# Designing a minibinder for an EthD domain-containing protein

The target is an EthD domain-containing protein from Pseudomonadota.

Target sequence: MKHLCVVLTEPTQGKAAEFDSYYENVHLDEVLATTGWESAQRFVLTDQNGQKYPLPYLALYEIEAPAPSVVIRKMNDTRAKRPQSESLNRRPAAVWVFSATGPKHRRKADPG

Starting binder: MTREEMKKAIKEALANAAKYNDDDEINQIYLDRASRYYKAYRGKPDDYDAPEAEVKKLKEKDKAEDKLLKKLEKERKKR

Co-folded model of the target and the binder:
Amino acid sequence: MKHLCVVLTEPTQGKAAEFDSYYENVHLDEVLATTGWESAQRFVLTDQNGQKYPLPYLALYEIEAPAPSVVIRKMNDTRAKRPQSESLNRRPAAVWVFSATGPKHRRKADPG
Amino acid sequence: MTREEMKKAIKEALANAAKYNDDDEINQIYLDRASRYYKAYRGKPDDYDAPEAEVKKLKEKDKAEDKLLKKLEKERKKR
């Protein structure tokens, strides 16, 4: 069963460059190494329509696990293995887990 | 040691840690290696080139860990 862990963050004021380097070069791989999750990628909010999104940076983790409780437990059980960085403002940071309700849809132009 | 060499060392250590996420002892050794390299360069300017004496200390620790890792990895394969 596929899941997504969605992490919304912002840098500590004045530390945006350190935040970017830490997240890209250390943190994503540190999460993968401690959780065994499949993949990670960073995104930045560039446009929005509708309700204002609260934070500008997204870390998206793709996870294979039998149930969403396994994902949440693994995240919590491994948190102490990951040092915190002063460049990440933790106060507004948010974490969500989403589980797939159906198969991935693809554009049919992809030949087999 | 340059910034690019540091990033490579961190990425390699974390990639190895990921291979052993089910073995706390081996996993922690690789996590500690990544942490040592990150702490050595954290907060330094972009053009920082670590002094040879500091690099030697890091690599001596790596070498000691590699001897232990070889033993642990061999024991793991026998299971």
């Amino acid at each position: 069963m596929k899941h997504l862990c969605v992490v919304l963050t912002e840098p500590t004021q004045g530390k945006a460059a350190e935040f970017d380097s830490y997240y890209e070069n250390v943190h994503l791989d540190e999460v993968l190494a401690t959780t065994g999750w499949e993949s990670a990628q960073r995104f930045v909010l560039t446009d929005q329509n509708g309700q204002k999104y609260p934070l500008p940076y997204l870390a998206l983790y793709e996870i294979e696990a039998p149930a969403p409780s396994v994902v949440i437990r693994k995240m919590n059980d491994t948190r102490a293995k990951r040092p915190q960085s002063e460049s990440l403002n933790r106060r507004p940071a948010a974490v969500w887990v989403f589980s797939a309700t159906g198969p991935k849809h693809r554009r049919k132009a992809d030949p087999g | 040691m340059t910034r690019e060499e540091m990033k490579k060392a961190i990425k390699e250590a974390l990639a190895n840690a990921a291979k052993y996420n089910d073995d706390d002892e081996i996993n922690q050794i690789y996590l500690d290696r990544a942490s040592r390299y990150y702490k050595a360069y954290r907060g330094k300017p972009d053009d920082y080139d670590a002094p040879e004496a500091e690099v030697k200390k890091l690599k001596e620790k790596d070498k000691a860990e590699d001897k232990l890792l070889k033993k642990l990895e061999k024991e793991r394969k026998k299971r």

All structures and binding effects here are computed estimates that only experiments could confirm.

1. Problem: With the starting binder as the reference, what follows from alanine in place of Lys7, leucine in place of Ile10 and aspartate in place of Leu14, all in its first helix?

Solution: The candidate ranks worse, with no reliable binding pose. In the reference, Lys7 grazes the target's Asn25, Ile10 rests on its Val26, and Leu14 lies against its Val26, Asp29 and Glu30. Aspartate may be repelled by those acids, though no edit is isolated.

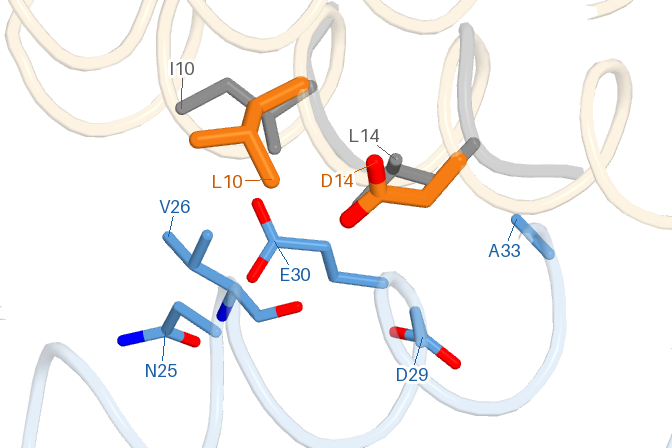
Aspartate 14 and leucine 10 on the reference pose by target Val26, Asp29 and Glu30, with old side chains gray, new ones orange and target residues blue. These views use one predicted model apiece and draw its polar contacts as dashes; only those that persist from model to model count as bonds in the text.

2. Problem: How does the binder fare with only asparagine in place of Leu14?

Solution: It comes out behind in the prediction, and its placement becomes uncertain. Asparagine is uncharged, so the likely cost is losing leucine's nonpolar cover over the target's Val26.

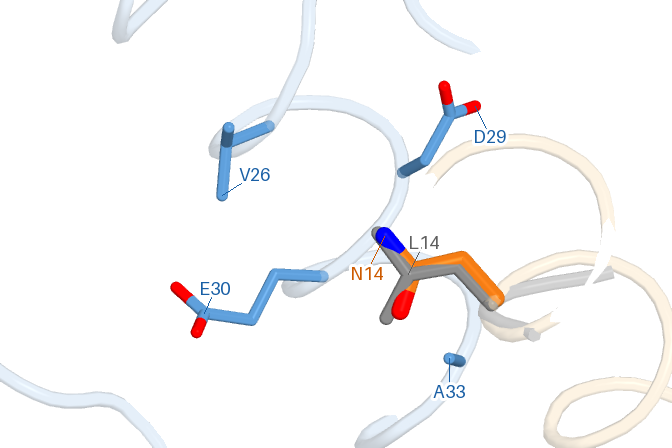
Asparagine 14 on the reference pose by target Val26, Asp29 and Glu30.

3. Problem: What about glutamine in place of Arg3 and phenylalanine in place of Leu14, plus tyrosine in place of Asn27 in the second helix?

Solution: This candidate underperforms in silico and has no dependable pose. The reference's Arg3 only brushes the target's Ser21, but Asn27 hydrogen-bonds to the backbone of the target's Ala33. Phenylalanine keeps position 14 nonpolar, so losing that bond is one plausible cause.

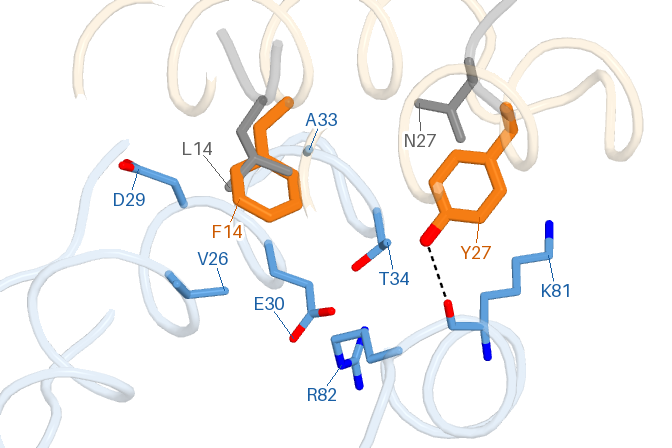
Phenylalanine 14 and tyrosine 27 with target Val26, Glu30 and Ala33.

4. Problem: What does lysine in place of Leu14 do?

Solution: It ranks worse, leaving the binding mode unresolved. Although the target's Asp29 and Glu30 could attract lysine, the site appears to value nonpolar packing above complementary charge.

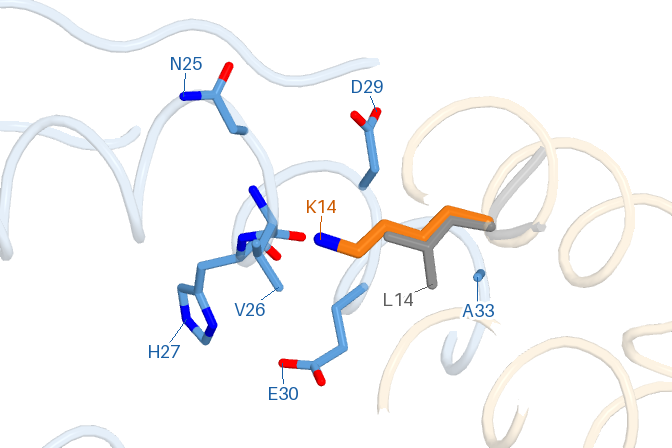
Lysine 14 on the reference pose by target Val26, Asp29 and Glu30.

5. Problem: What happens with glutamate in place of Lys7 and, in the second helix, tryptophan in place of Leu31?

Solution: The pair comes out behind in the prediction, without a trustworthy pose. Leu31 nestles against the target's Thr34 and Lys81, where tryptophan may be too bulky. The charge reversal at binder position 7 could also contribute.

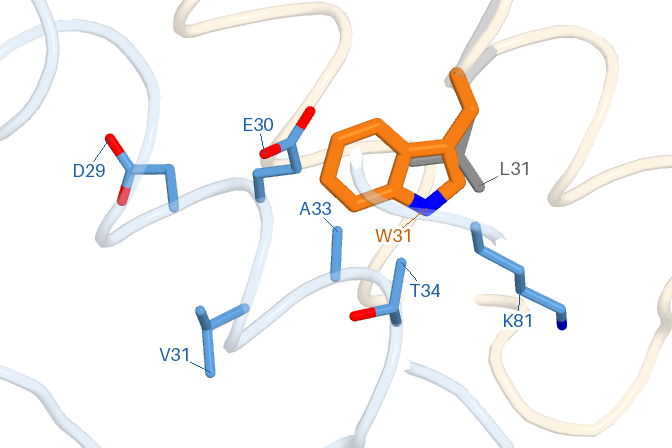
Tryptophan 31 on the reference pose by target Thr34 and Lys81.

6. Problem: How do leucine in place of Lys7, tyrosine in place of Asn27 and methionine in place of Leu31 compare?

Solution: Together they underperform in silico, and no clear pose emerges. Tyrosine again removes the small amide that bonds to the backbone of the target's Ala33, a suggestive repeat that does not isolate the cause.

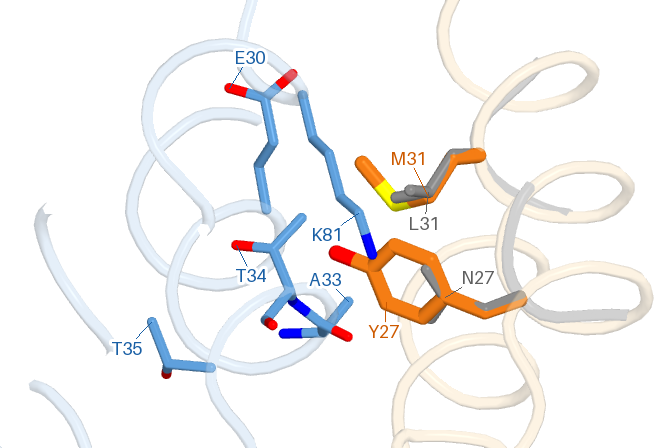
Tyrosine 27 and methionine 31 on the reference pose by target Ala33, Thr34 and Lys81.

7. Problem: What comes of leucine in place of Ile10, arginine in place of Lys11 and isoleucine in place of Leu14?

Solution: The candidate ranks worse and cannot be placed reliably. The reference's Lys11 forms a salt bridge with the target's Asp29, beside the packing around Val26. Each edit preserves chemical character, which suggests that shape matters here.

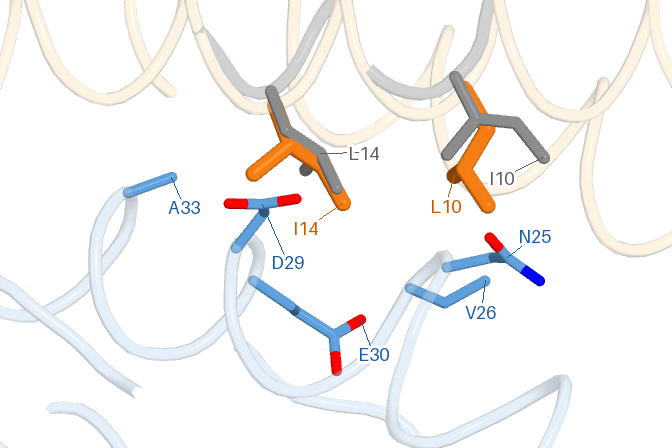
Isoleucine 14 and leucine 10 on the reference pose by target Val26, Asp29 and Glu30.

8. Problem: What results from glutamine in place of Lys7, tyrosine in place of Lys11 and, in the second helix, arginine in place of Tyr38?

Solution: They come out behind in the prediction, with the pose in doubt. The binder gives up both the charge that pairs with the target's Asp29 and the ring that covers its Tyr22 and Val26. Either loss could matter.

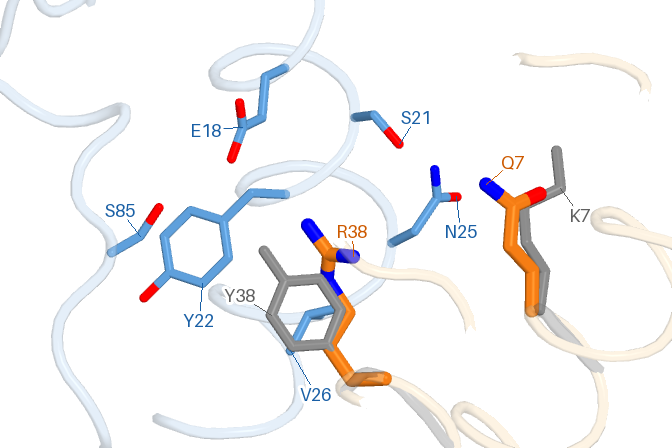
Arginine 38 and glutamine 7 on the reference pose by target Tyr22, Asn25 and Val26.

9. Problem: How does glutamine in place of Ala17, in the first helix, perform?

Solution: It underperforms in silico and yields no credible pose. Ala17 only skims the target's Ala33, so lost contact explains little; a larger side chain may crowd the interface.

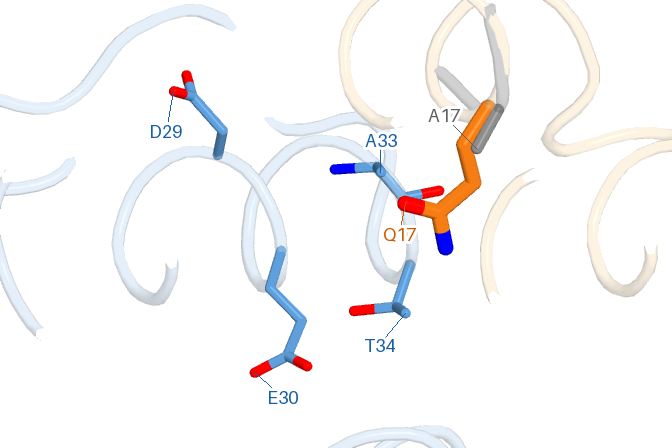
Glutamine 17 on the reference pose by target Glu30, Ala33 and Thr34.

10. Problem: What is the effect of aspartate in place of Leu14 with glycine in place of Leu31?

Solution: This combination ranks worse, and its position on the target is unclear. It removes the leucines covering the target's Val26 and Thr34, and glycine may also loosen the binder's second helix.

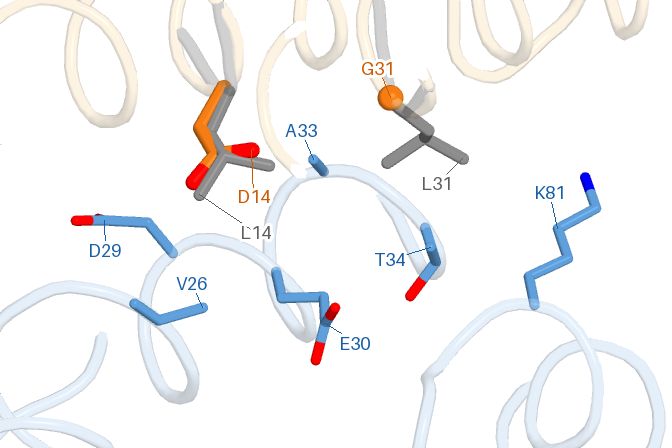
Aspartate 14 and glycine 31 on the reference pose by target Val26, Glu30 and Thr34.

11. Problem: What about valine in place of Ala17 and, in the adjoining loop, aspartate in place of Asn21?

Solution: The candidate comes out behind in the prediction, lacking a settled pose. Asn21 lies against the target's Gly36, which has no side chain to balance a charge. Valine might also crowd the target's Ala33.

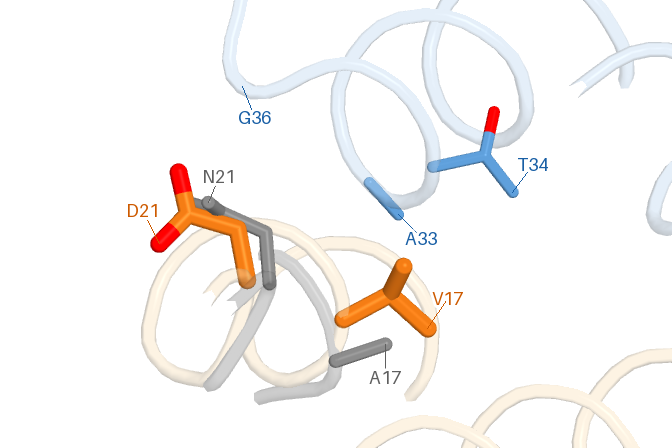
Aspartate 21 and valine 17 on the reference pose by target Ala33 and Gly36.

12. Problem: What follows from tyrosine in place of Ala18, in the first helix, with methionine in place of Leu31?

Solution: The pair outperforms in silico and becomes the reference. Ala18 reaches only the target's Ala33, whereas tyrosine spreads over Leu32, Ala33 and Gly36 and hydrogen-bonds to the backbone of Gly36 and Trp37. Met31 keeps the target's Thr34 and trades Lys81 for Glu30. The ring and hydroxyl seem well suited to this exposed backbone, though the edits share the credit.

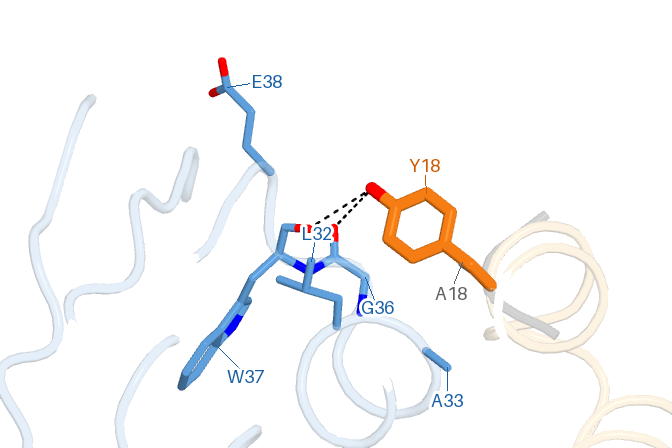
Tyrosine 18 with target Leu32, Ala33, Gly36 and Trp37.

13. Problem: What happens with valine in place of Ala17 and, in the second helix, arginine in place of Asp24?

Solution: The candidate ranks far worse, with no convincing pose. Asp24 forms a salt bridge with the target's Lys81, so arginine probably turns attraction into repulsion. Valine may add to the cost.

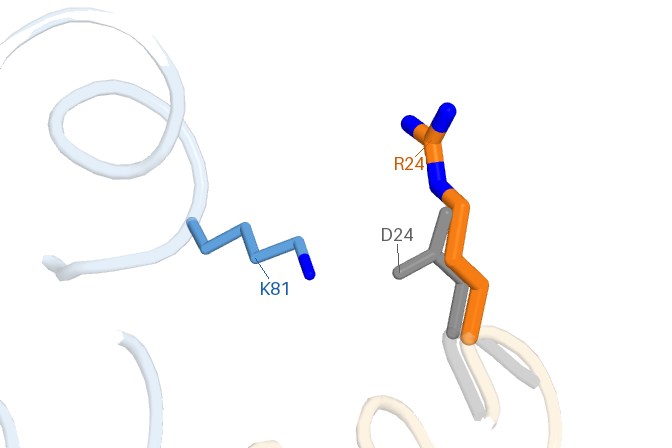
Arginine 24 on the reference pose by target Lys81.

14. Problem: How does the binder fare with aspartate in place of Tyr18 and arginine in place of Tyr38?

Solution: It comes out far behind in the prediction and cannot be positioned with confidence. Charged groups replace the rings that cover the target's Leu32 and Ala33 at one site and Tyr22 and Val26 at another, probably weakening both patches.

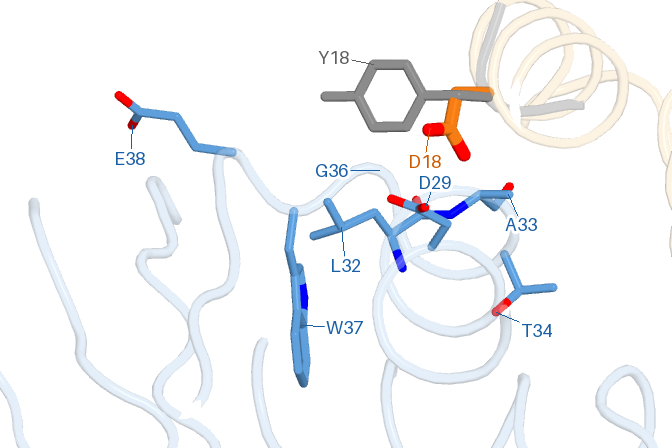
Aspartate 18 on the reference pose by target Leu32, Gly36 and Trp37.

15. Problem: What comes of phenylalanine in place of Leu14, isoleucine in place of Asn21 and, in a later loop, lysine in place of Arg42?

Solution: This candidate ranks better and is the new reference. Phe14 retains leucine's partners on the target, Val26, Asp29 and Glu30. Ile21 extends from the target's Gly36 onto Ala33 and Thr34, and Lys42 makes a salt bridge with its Glu18, which arginine hardly reaches. Any of these could help, and phenylalanine, part of an earlier setback, is at least tolerated here.

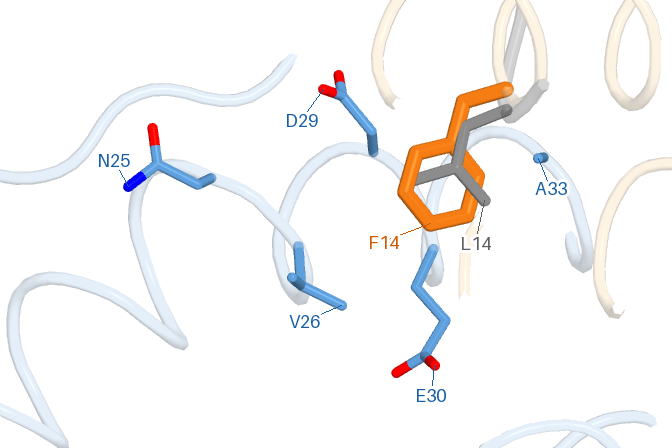
Phenylalanine 14 with target Val26, Asp29 and Glu30.

16. Problem: What does methionine in place of Lys7 do?

Solution: It underperforms in silico, so lysine stays. Both side chains rest against the target's Asn25. Elsewhere, Phe14 picks up the target's Ala33, while Ile21 loses it and gains Thr35. These shifts do not clearly explain the result.

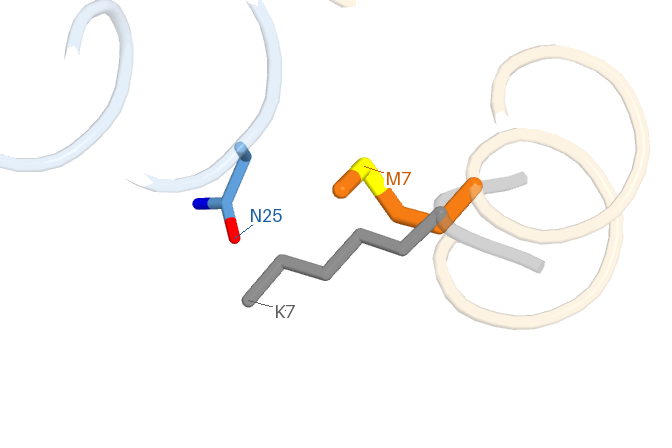
Methionine 7 with target Asn25.

17. Problem: How does arginine in place of Ser35, in the second helix, compare?

Solution: It comes out ahead in the prediction and is carried forward. Serine has no lasting contact, but arginine forms a salt bridge with the target's Glu30, hydrogen-bonds to the Lys81 backbone and leans on Pro83. Its reach and charge probably account for the gain. Meanwhile, Tyr38 adds packing and a hydrogen bond with the target's Ser21, Ile21 moves from Gly36 to Thr35, and Lys7 leaves Asn25.

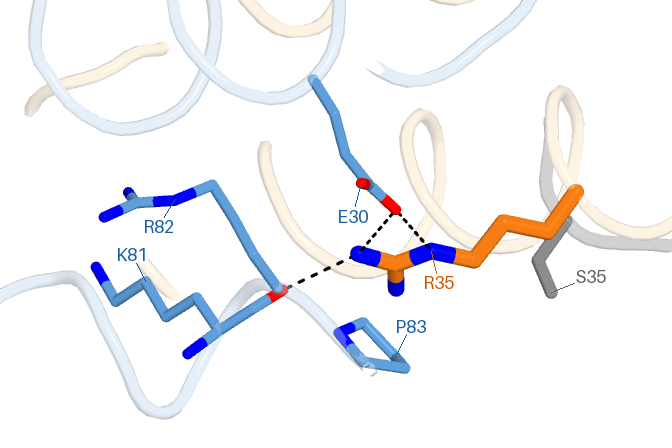
Arginine 35 with target Glu30, Lys81 and Pro83.

18. Problem: What results from phenylalanine in place of Tyr41, in the second helix, and threonine in place of Glu54, in the third?

Solution: The candidate outperforms in silico, and both edits stay. Tyr41's hydrogen bond to the target's Asn25 gives way to ring packing on the same residue, while position 54 makes no sustained contact before or after. The contacts leave the gain unexplained.

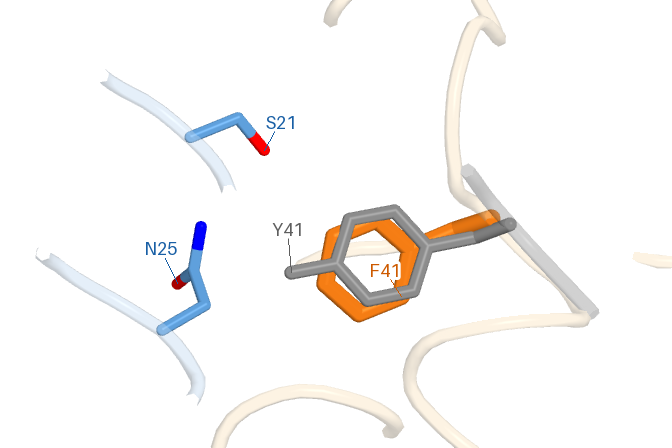
Phenylalanine 41 with target Ser21 and Asn25.

This last candidate is the best overall, ranking far better than the starting binder with a confidently predicted interface.

Final binder: MTREEMKKAIKEAFANAYKYIDDDEINQIYMDRARRYYKAFKGKPDDYDAPEATVKKLKEKDKAEDKLLKKLEKERKKR

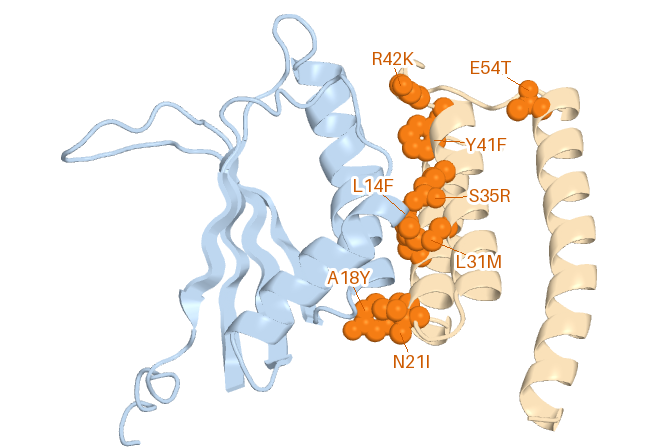
The final complex, with the target pale blue, the binder pale orange and side chains that differ from the start as orange spheres.

The predictions favor a binder that covers the target's helical surface with aromatic and nonpolar side chains: Phe14 over Val26, Asp29 and Glu30, Tyr38 over Ser21, Tyr22 and Val26, and Phe41 against Asn25. The binder's Tyr18, Ile21 and Met31 cover the stretch from Leu32 to Gly36, with Tyr18 and Asn27 bonding to the target's backbone.

They also favor matched charges, pairing binder Lys11 with target Asp29, Asp24 with Lys81, Lys42 with Glu18, and Arg35 with Glu30. Of the gains, only Arg35 is shown by an edit on its own.

Single edits argue against asparagine or lysine at binder position 14, glutamine at 17 and methionine at 7. Combined edits suggest, less firmly, avoiding charges in place of Tyr18 or Tyr38, a positive charge at 24, tyrosine at 27, and tryptophan or glycine at 31.